# Substitutions in a minibinder against a Thiomicrorhabdus protein

The target is a substrate-binding domain-containing protein from Thiomicrorhabdus.

Target sequence: MSSLFALCISAFILCSPVRADDILLLCNLNSASPITLSSQQLKRIYTMKTRVWSDGTPITVFTLQTSDPVHKLFTQKLLKTNIYQLDRIWNRLTFSGQGRPPIILDTEEEMLANLKETPGAIGYLSGEIDSSKDLHPIQIREP

Starting binder sequence: SIADYVRQFKLIKEQGDDRDAEILIRMLENGEGAELAGDPPDTEEDKRLRPILLEEAKAWLAARRQ

The two are predicted to dock like this:
Amino acid sequence: MSSLFALCISAFILCSPVRADDILLLCNLNSASPITLSSQQLKRIYTMKTRVWSDGTPITVFTLQTSDPVHKLFTQKLLKTNIYQLDRIWNRLTFSGQGRPPIILDTEEEMLANLKETPGAIGYLSGEIDSSKDLHPIQIREP
Amino acid sequence: SIADYVRQFKLIKEQGDDRDAEILIRMLENGEGAELAGDPPDTEEDKRLRPILLEEAKAWLAARRQ
Repeated sequence: MSSLFALCISAFILCSPVRADDILLLCNLNSASPITLSSQQLKRIYTMKTRVWSDGTPITVFTLQTSDPVHKLFTQKLLKTNIYQLDRIWNRLTFSGQGRPPIILDTEEEMLANLKETPGAIGYLSGEIDSSKDLHPIQIREP
Repeated sequence: SIADYVRQFKLIKEQGDDRDAEILIRMLENGEGAELAGDPPDTEEDKRLRPILLEEAKAWLAARRQ
């Protein structure tokens, strides 16, 4: 009978285990417009190939530490790469002088605080946040 | 270059997980994720070694799942 429906209903809150597999991508822009990026646009941001938003605001890129499981999920699910490839890209940017690696934060609490206080910031969290006028979820457009 | 993928595979075997291996396999098959690094075109040696590494990565992943 309806066990399938119960499993589907928990997709909103309880269907999945606690948030370990869900990554919320966020930005701090003063625009009311919905924010959607393609996977390629996200990759360009995190590899410092795109350094300003469309309104000219500089992009400030935050990450958690490379060893953080939330960072690993972010790289796998949203960037569609692994932490080893991403480290290679960031090291190459550093040695070439073509950019700087993202700003590394220690905790998700720090991530949220820095996102709220930094116009133009982009980052991620595991799970949901309370609404903020300045923080917008970013949706990734599938190709 | 293929040398970078060999290093990734070593790190994945030591510290990584199956999802990392799946991503590496996709990079080796179709270049997904690799283009962001600005990699140069494959050399002839790279072309020869790529399928070898791909088969090793697939075999490693299959063994872990059994």

All structures and binding effects described here are computed, and none is measured.

## Q8M, I23F, M27F and D42E

Problem: Binder Gln8 hydrogen-bonds to target Asn82 and Gln85, Ile23 and Met27 both touch target Thr81, and Asp42 has no steady partner. How does a variant with Q8M, I23F, M27F and D42E fare?

Solution: It ranks far worse than the start, which remains the running best. No reliable pose emerges, so lost hydrogen bonds and crowding near target Thr81 are only possible causes.

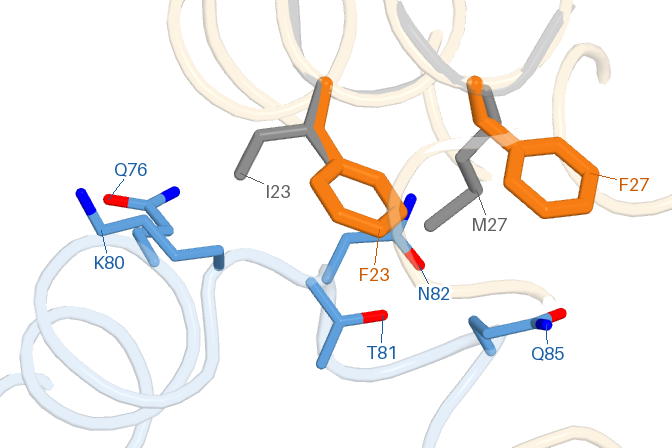
I23F and M27F are overlaid on the earlier pose near target Gln76, Thr81 and Gln85, with old side chains gray, new ones orange and target residues blue. Dashes in these pictures mark polar contacts in a single prediction; only those that persist from model to model count as bonds in the text.

## D20H and L36E

Problem: Binder Asp20 forms a salt bridge with target Lys72, while Leu36 rests against target Lys43, Thr47 and Ile89. What do D20H and L36E do?

Solution: The pair is predicted to be strongly deleterious, leaving the binder's placement uncertain. Removing a salt bridge while pushing a charge against nonpolar atoms may be costly.

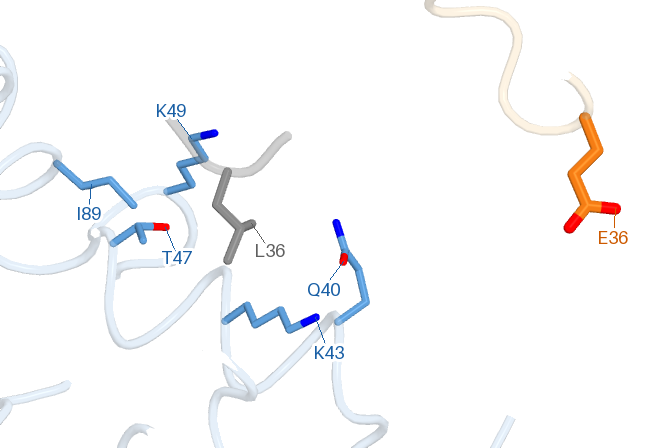
L36E is overlaid on the earlier pose beside target Lys43, Thr47 and Ile89.

## I12Y, E32D, A34T and D39E

Problem: Binder Ile12 touches target Tyr84, Glu32 and Ala34 graze the surface, and Asp39 pairs with target Arg88 and Arg92. What follows from I12Y, E32D, A34T and D39E?

Solution: This variant is far inferior by the score. Without a dependable pose, contacts cannot explain why.

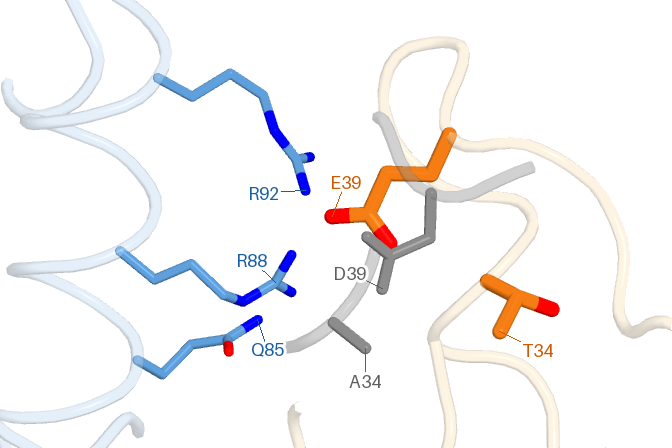
D39E and A34T appear on the earlier pose with target Gln85, Arg88 and Arg92.

## Q8R, I12M and R19H

Problem: Binder Gln8 and Ile12 meet target Asn82, Tyr84 and Gln85, while Arg19 lies against target Gln76, near the like-charged Lys77. How do Q8R, I12M and R19H rank?

Solution: They rank far worse, with no convincing pose. One possibility is that the new arginine is repelled by target Arg88.

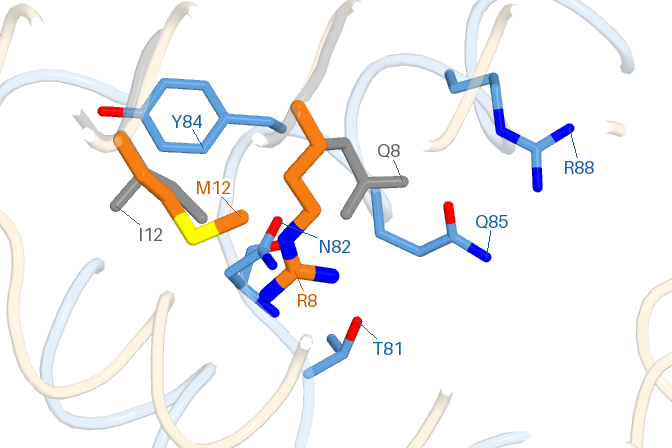
Q8R and I12M are superimposed on the earlier pose near target Asn82, Tyr84 and Arg88.

## D4N and L36F

Problem: Binder Asp4, in helix 1, pairs with target Arg88, and Leu36, in helix 3, contacts target Lys43, Thr47 and Ile89. What happens with D4N and L36F?

Solution: The variant ranks better and becomes the running best. Asn4 hydrogen-bonds to target Gln85 and Arg88. Phe36 keeps leucine's partners and adds target Thr81, although binder Ala37 leaves target Ile89. The ring plausibly fills this patch more fully, but neither substitution is tested alone.

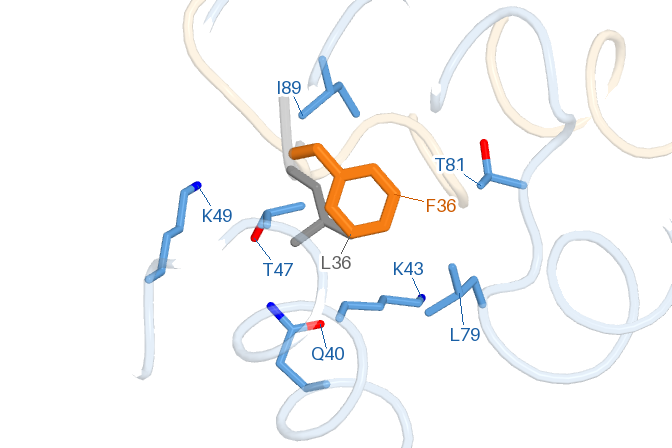
L36F is shown among target Lys43, Thr47, Thr81 and Ile89.

## E35K and F36K

Problem: Binder Glu35 now forms a salt bridge with target Lys43, which Phe36 also touches. What is the effect of E35K with F36K?

Solution: A strongly deleterious effect is predicted, and the pose is unresolved. Two lysines probably repel this basic surface while giving up the ring's packing.

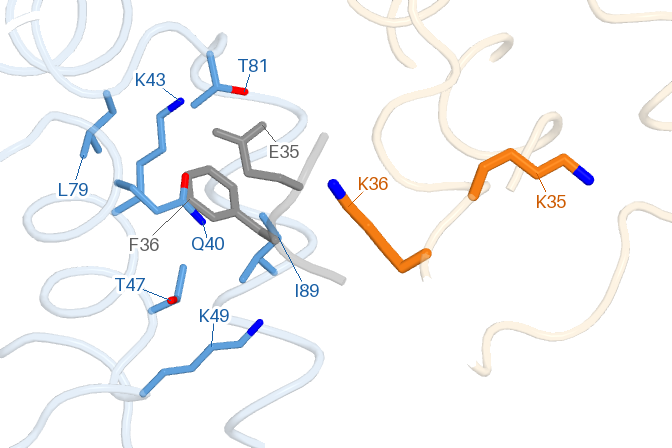
F36K and E35K are overlaid on the earlier pose near target Lys43, Lys49 and Ile89.

## N4D, Q8D, I23N and G33D

Problem: Binder Asn4 and Gln8 hydrogen-bond to target Gln85, Ile23 leans on target Gln76 and Thr81, and the Gly33 backbone bonds to that threonine. How do N4D, Q8D, I23N and G33D fare?

Solution: Superior by the score, this variant takes over as the running best. Asp4 pairs with target Arg88 and Arg92, Asp8 with target Arg88, and Asp33 with target Lys43. Asn23 hydrogen-bonds to the target backbone at Gln76 and Thr81. Together these gains seem to outweigh losses that include binder Asp20's bridge to target Lys72.

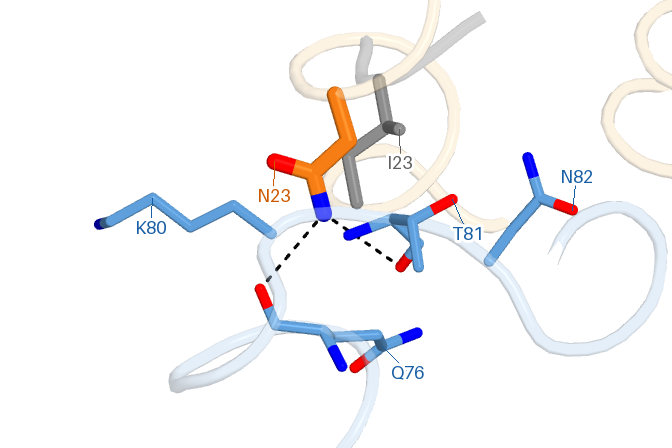
I23N is shown with target Gln76, Lys80 and Thr81.

## Y5H, L11F and R26Q

Problem: Binder Tyr5 hydrogen-bonds to target Gln85, Leu11 touches target Tyr84, and Arg26 contacts target Lys80 near the like-charged Lys43. What do Y5H, L11F and R26Q change?

Solution: They are predicted to be neutral and are not kept. His5 only grazes the target and Gln26 disengages, while Phe11 and Asp8 both touch target Tyr84. Reduced repulsion may offset the lost hydrogen bonds.

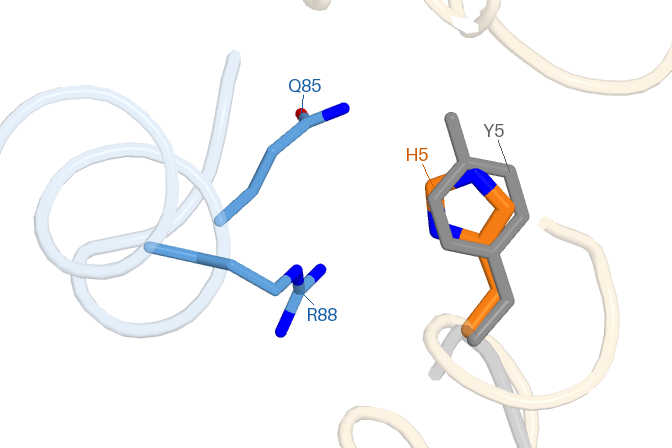
Y5H is shown beside target Gln85 and Arg88.

## D4R, L11V and D20F

Problem: Binder Asp4 pairs with target Arg88 and Arg92, Leu11 meets target Tyr84, and Asp20 hydrogen-bonds to target Gln76. Where do D4R, L11V and D20F rank?

Solution: They rank far worse, and the binder cannot be placed reliably. Likely liabilities are a positive charge facing two arginines and a bulky ring replacing a hydrogen-bond acceptor.

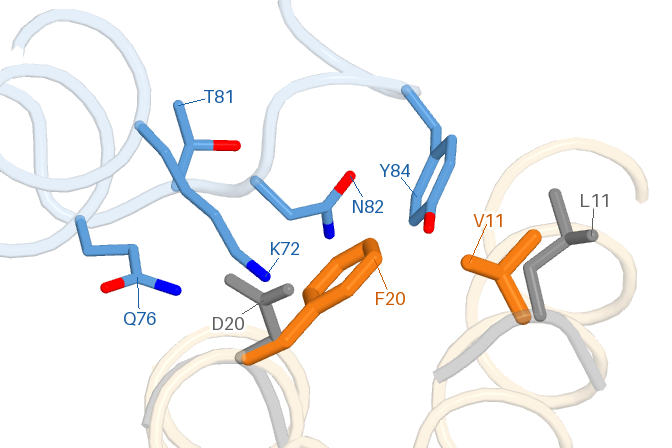
D20F and L11V appear on the earlier pose with target Lys72, Gln76 and Tyr84.

## D8M and A57V

Problem: Binder Asp8 forms a salt bridge with target Arg88, whereas Ala57, in helix 4, has no steady target contact. What comes of D8M and A57V?

Solution: The result is far inferior by the score. Met8 settles against target Gln85, which loses its hydrogen bond to binder Tyr5, and Val57 stays uninvolved. Losing the Arg88 bridge is the likeliest cause, even though binder Asp20 regains its bridge to target Lys72.

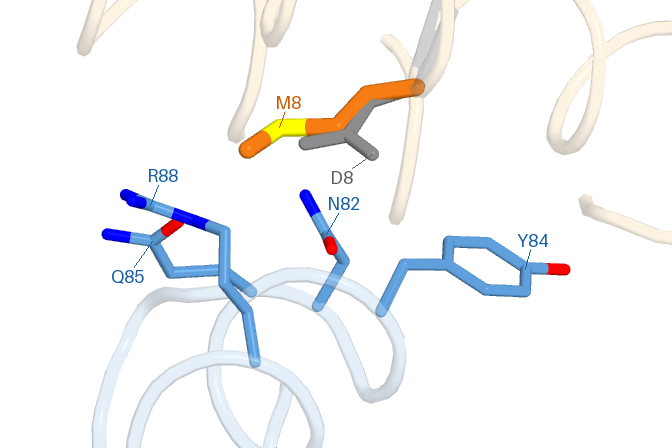
D8M is shown near target Tyr84, Gln85 and Arg88.

## I12H and F36K

Problem: Binder Ile12 now just brushes target Asn82 and Tyr84, while Phe36 lies against target Lys43, Thr47, Thr81 and Ile89. How do I12H and F36K fare?

Solution: The prediction is strongly deleterious, with no trustworthy pose. Every variant with a charge at binder position 36 fares badly, suggesting a need for nonpolar packing, though each carries another substitution.

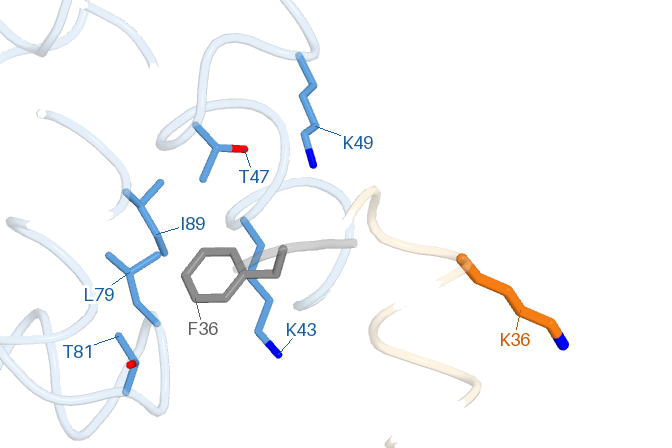
F36K is superimposed on the earlier pose among target Lys43, Thr47, Thr81 and Ile89.

## T43S and K47R

Problem: Binder Thr43, in a loop, and Lys47, in helix 4, make no lasting target contact. What do T43S and K47R do?

Solution: The variant ranks about the same, so the running best stands. Neither new residue engages the target, which probably explains the tie.

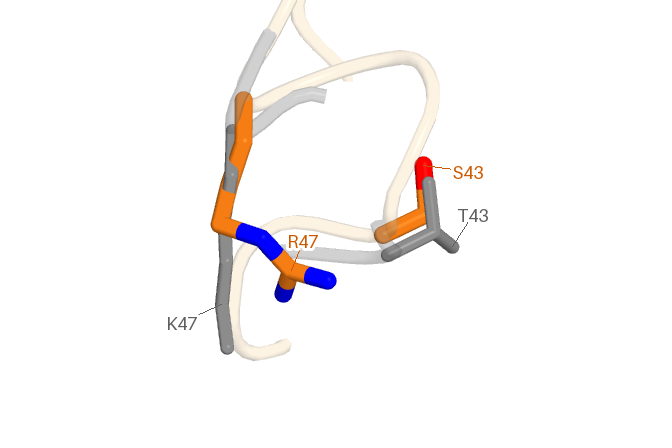
T43S and K47R are shown with no target residue close enough to draw.

## E35K, A37T, G38V and D39E

Problem: Binder Glu35 pairs with target Arg44. Target Arg92 bonds to the binder's Ala37 backbone, grazes Gly38 and pairs with Asp39. What follows from E35K, A37T, G38V and D39E?

Solution: This set ranks far worse and yields no credible pose. Charge reversal beside target Arg44 may contribute, as may strain from replacing a flexible loop glycine.

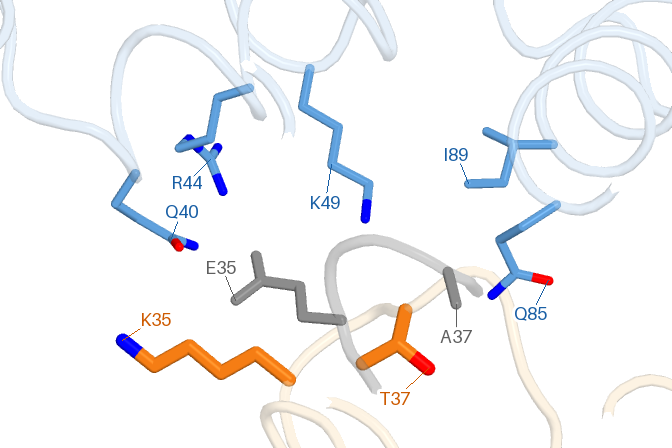
A37T and E35K are overlaid on the earlier pose near target Arg44, Lys49 and Ile89.

## R19N, N23H and R26Q

Problem: In binder helix 2, Arg19 contacts target Gln76 and Lys77, while Asn23 and Arg26 hydrogen-bond to the target backbone. How do R19N, N23H and R26Q compare?

Solution: They are inferior by the score. Asn19 hardly reaches the target, Gln26 lets go, and His23 touches target Gln76, Lys80 and Thr81 without asparagine's backbone bonds. Since R26Q also occurs in a neutral variant, the other two substitutions are likelier causes.

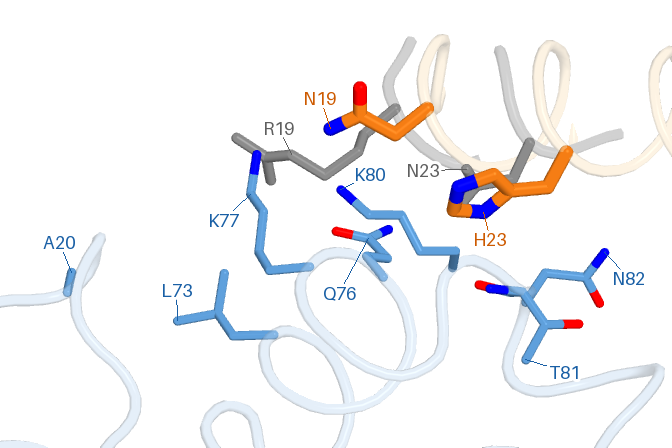
N23H and R19N are shown with target Gln76, Lys77, Lys80 and Thr81.

## R19I, M27F and D42E

Problem: Binder Arg19 hydrogen-bonds to target Gln76 beside Lys77, Met27 touches target Gln85, and Asp42 lacks a steady partner. What happens with R19I, M27F and D42E?

Solution: The combination is predicted to be beneficial and becomes the running best. Ile19 rests on target Gln76, Phe27 only skims target Gln85, and Glu42 remains free. Binder Asp8 gains contact with target Tyr84, and Asp33 a hydrogen bond to target Gln40. Removing a positive charge near Lys77 may help, but no variant isolates that change.

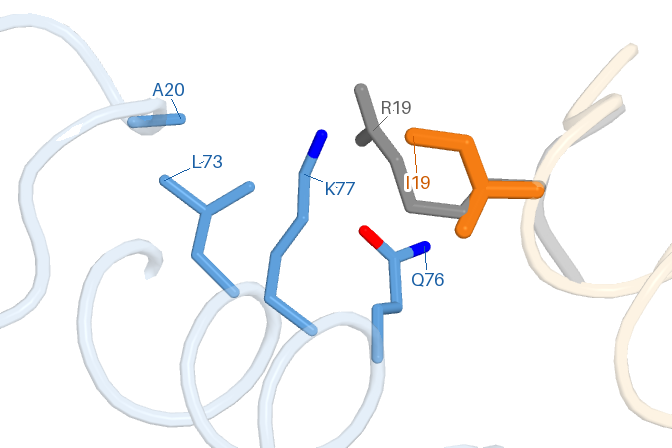
R19I is shown beside target Leu73, Gln76 and Lys77.

## D4Y, D8E and E35V

Problem: Binder Asp4 and Asp8 pair with target Arg88, and Glu35 with target Arg44. What is the effect of D4Y, D8E and E35V?

Solution: The variant ranks far worse, has no reliable pose and is dropped. Removing two acids probably costs salt bridges, and the longer Glu8 cannot be judged separately.

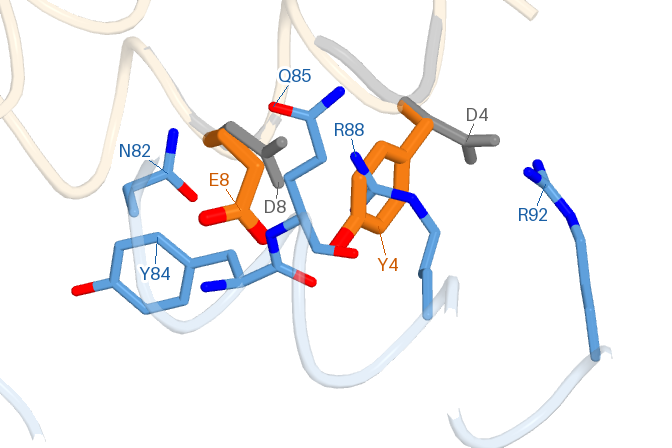
D8E and D4Y appear on the earlier pose with target Tyr84, Arg88 and Arg92.

## The resulting design

The overall best carries Q8D, R19I, I23N, M27F, G33D, L36F and D42E. It ranks far better than the start, and its interface is predicted with confidence.

Final binder sequence: SIADYVRDFKLIKEQGDDIDAENLIRFLENGEDAEFAGDPPETEEDKRLRPILLEEAKAWLAARRQ

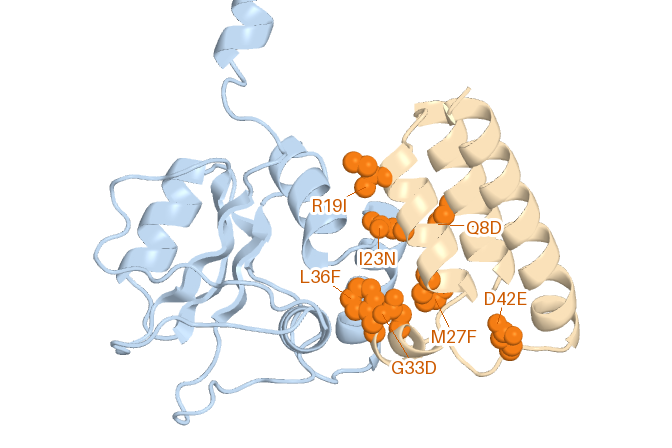
The final complex shows the target in pale blue and the binder in pale orange, with side chains that differ from the start as orange spheres.

## What does this target want from a binder?

The predictions favor acids facing the target's basic residues: binder Asp4 and Asp8 at Arg88, Asp17 at Lys72, Asp33 at Lys43, Glu35 at Arg44, and Asp39 at Arg92. Asp8 has the most direct support, while most other preferences are inferred from several interface substitutions made together.

They also favor a large nonpolar residue at binder position 36, against target Thr47, Thr81 and Ile89, and nonpolar residues at 11 and 12 against target Tyr84. Around target Gln76, the preferred binder offers an uncharged Ile19, a hydrogen-bonding Asp20 and a compact Asn23 that reaches the target backbone.

The modelled outcomes argue against a charge at binder position 36, positive residues at 4, 8 or 35, methionine at 8, and rings at 20 or 23. Conservative substitutions away from the interface are expected to change little.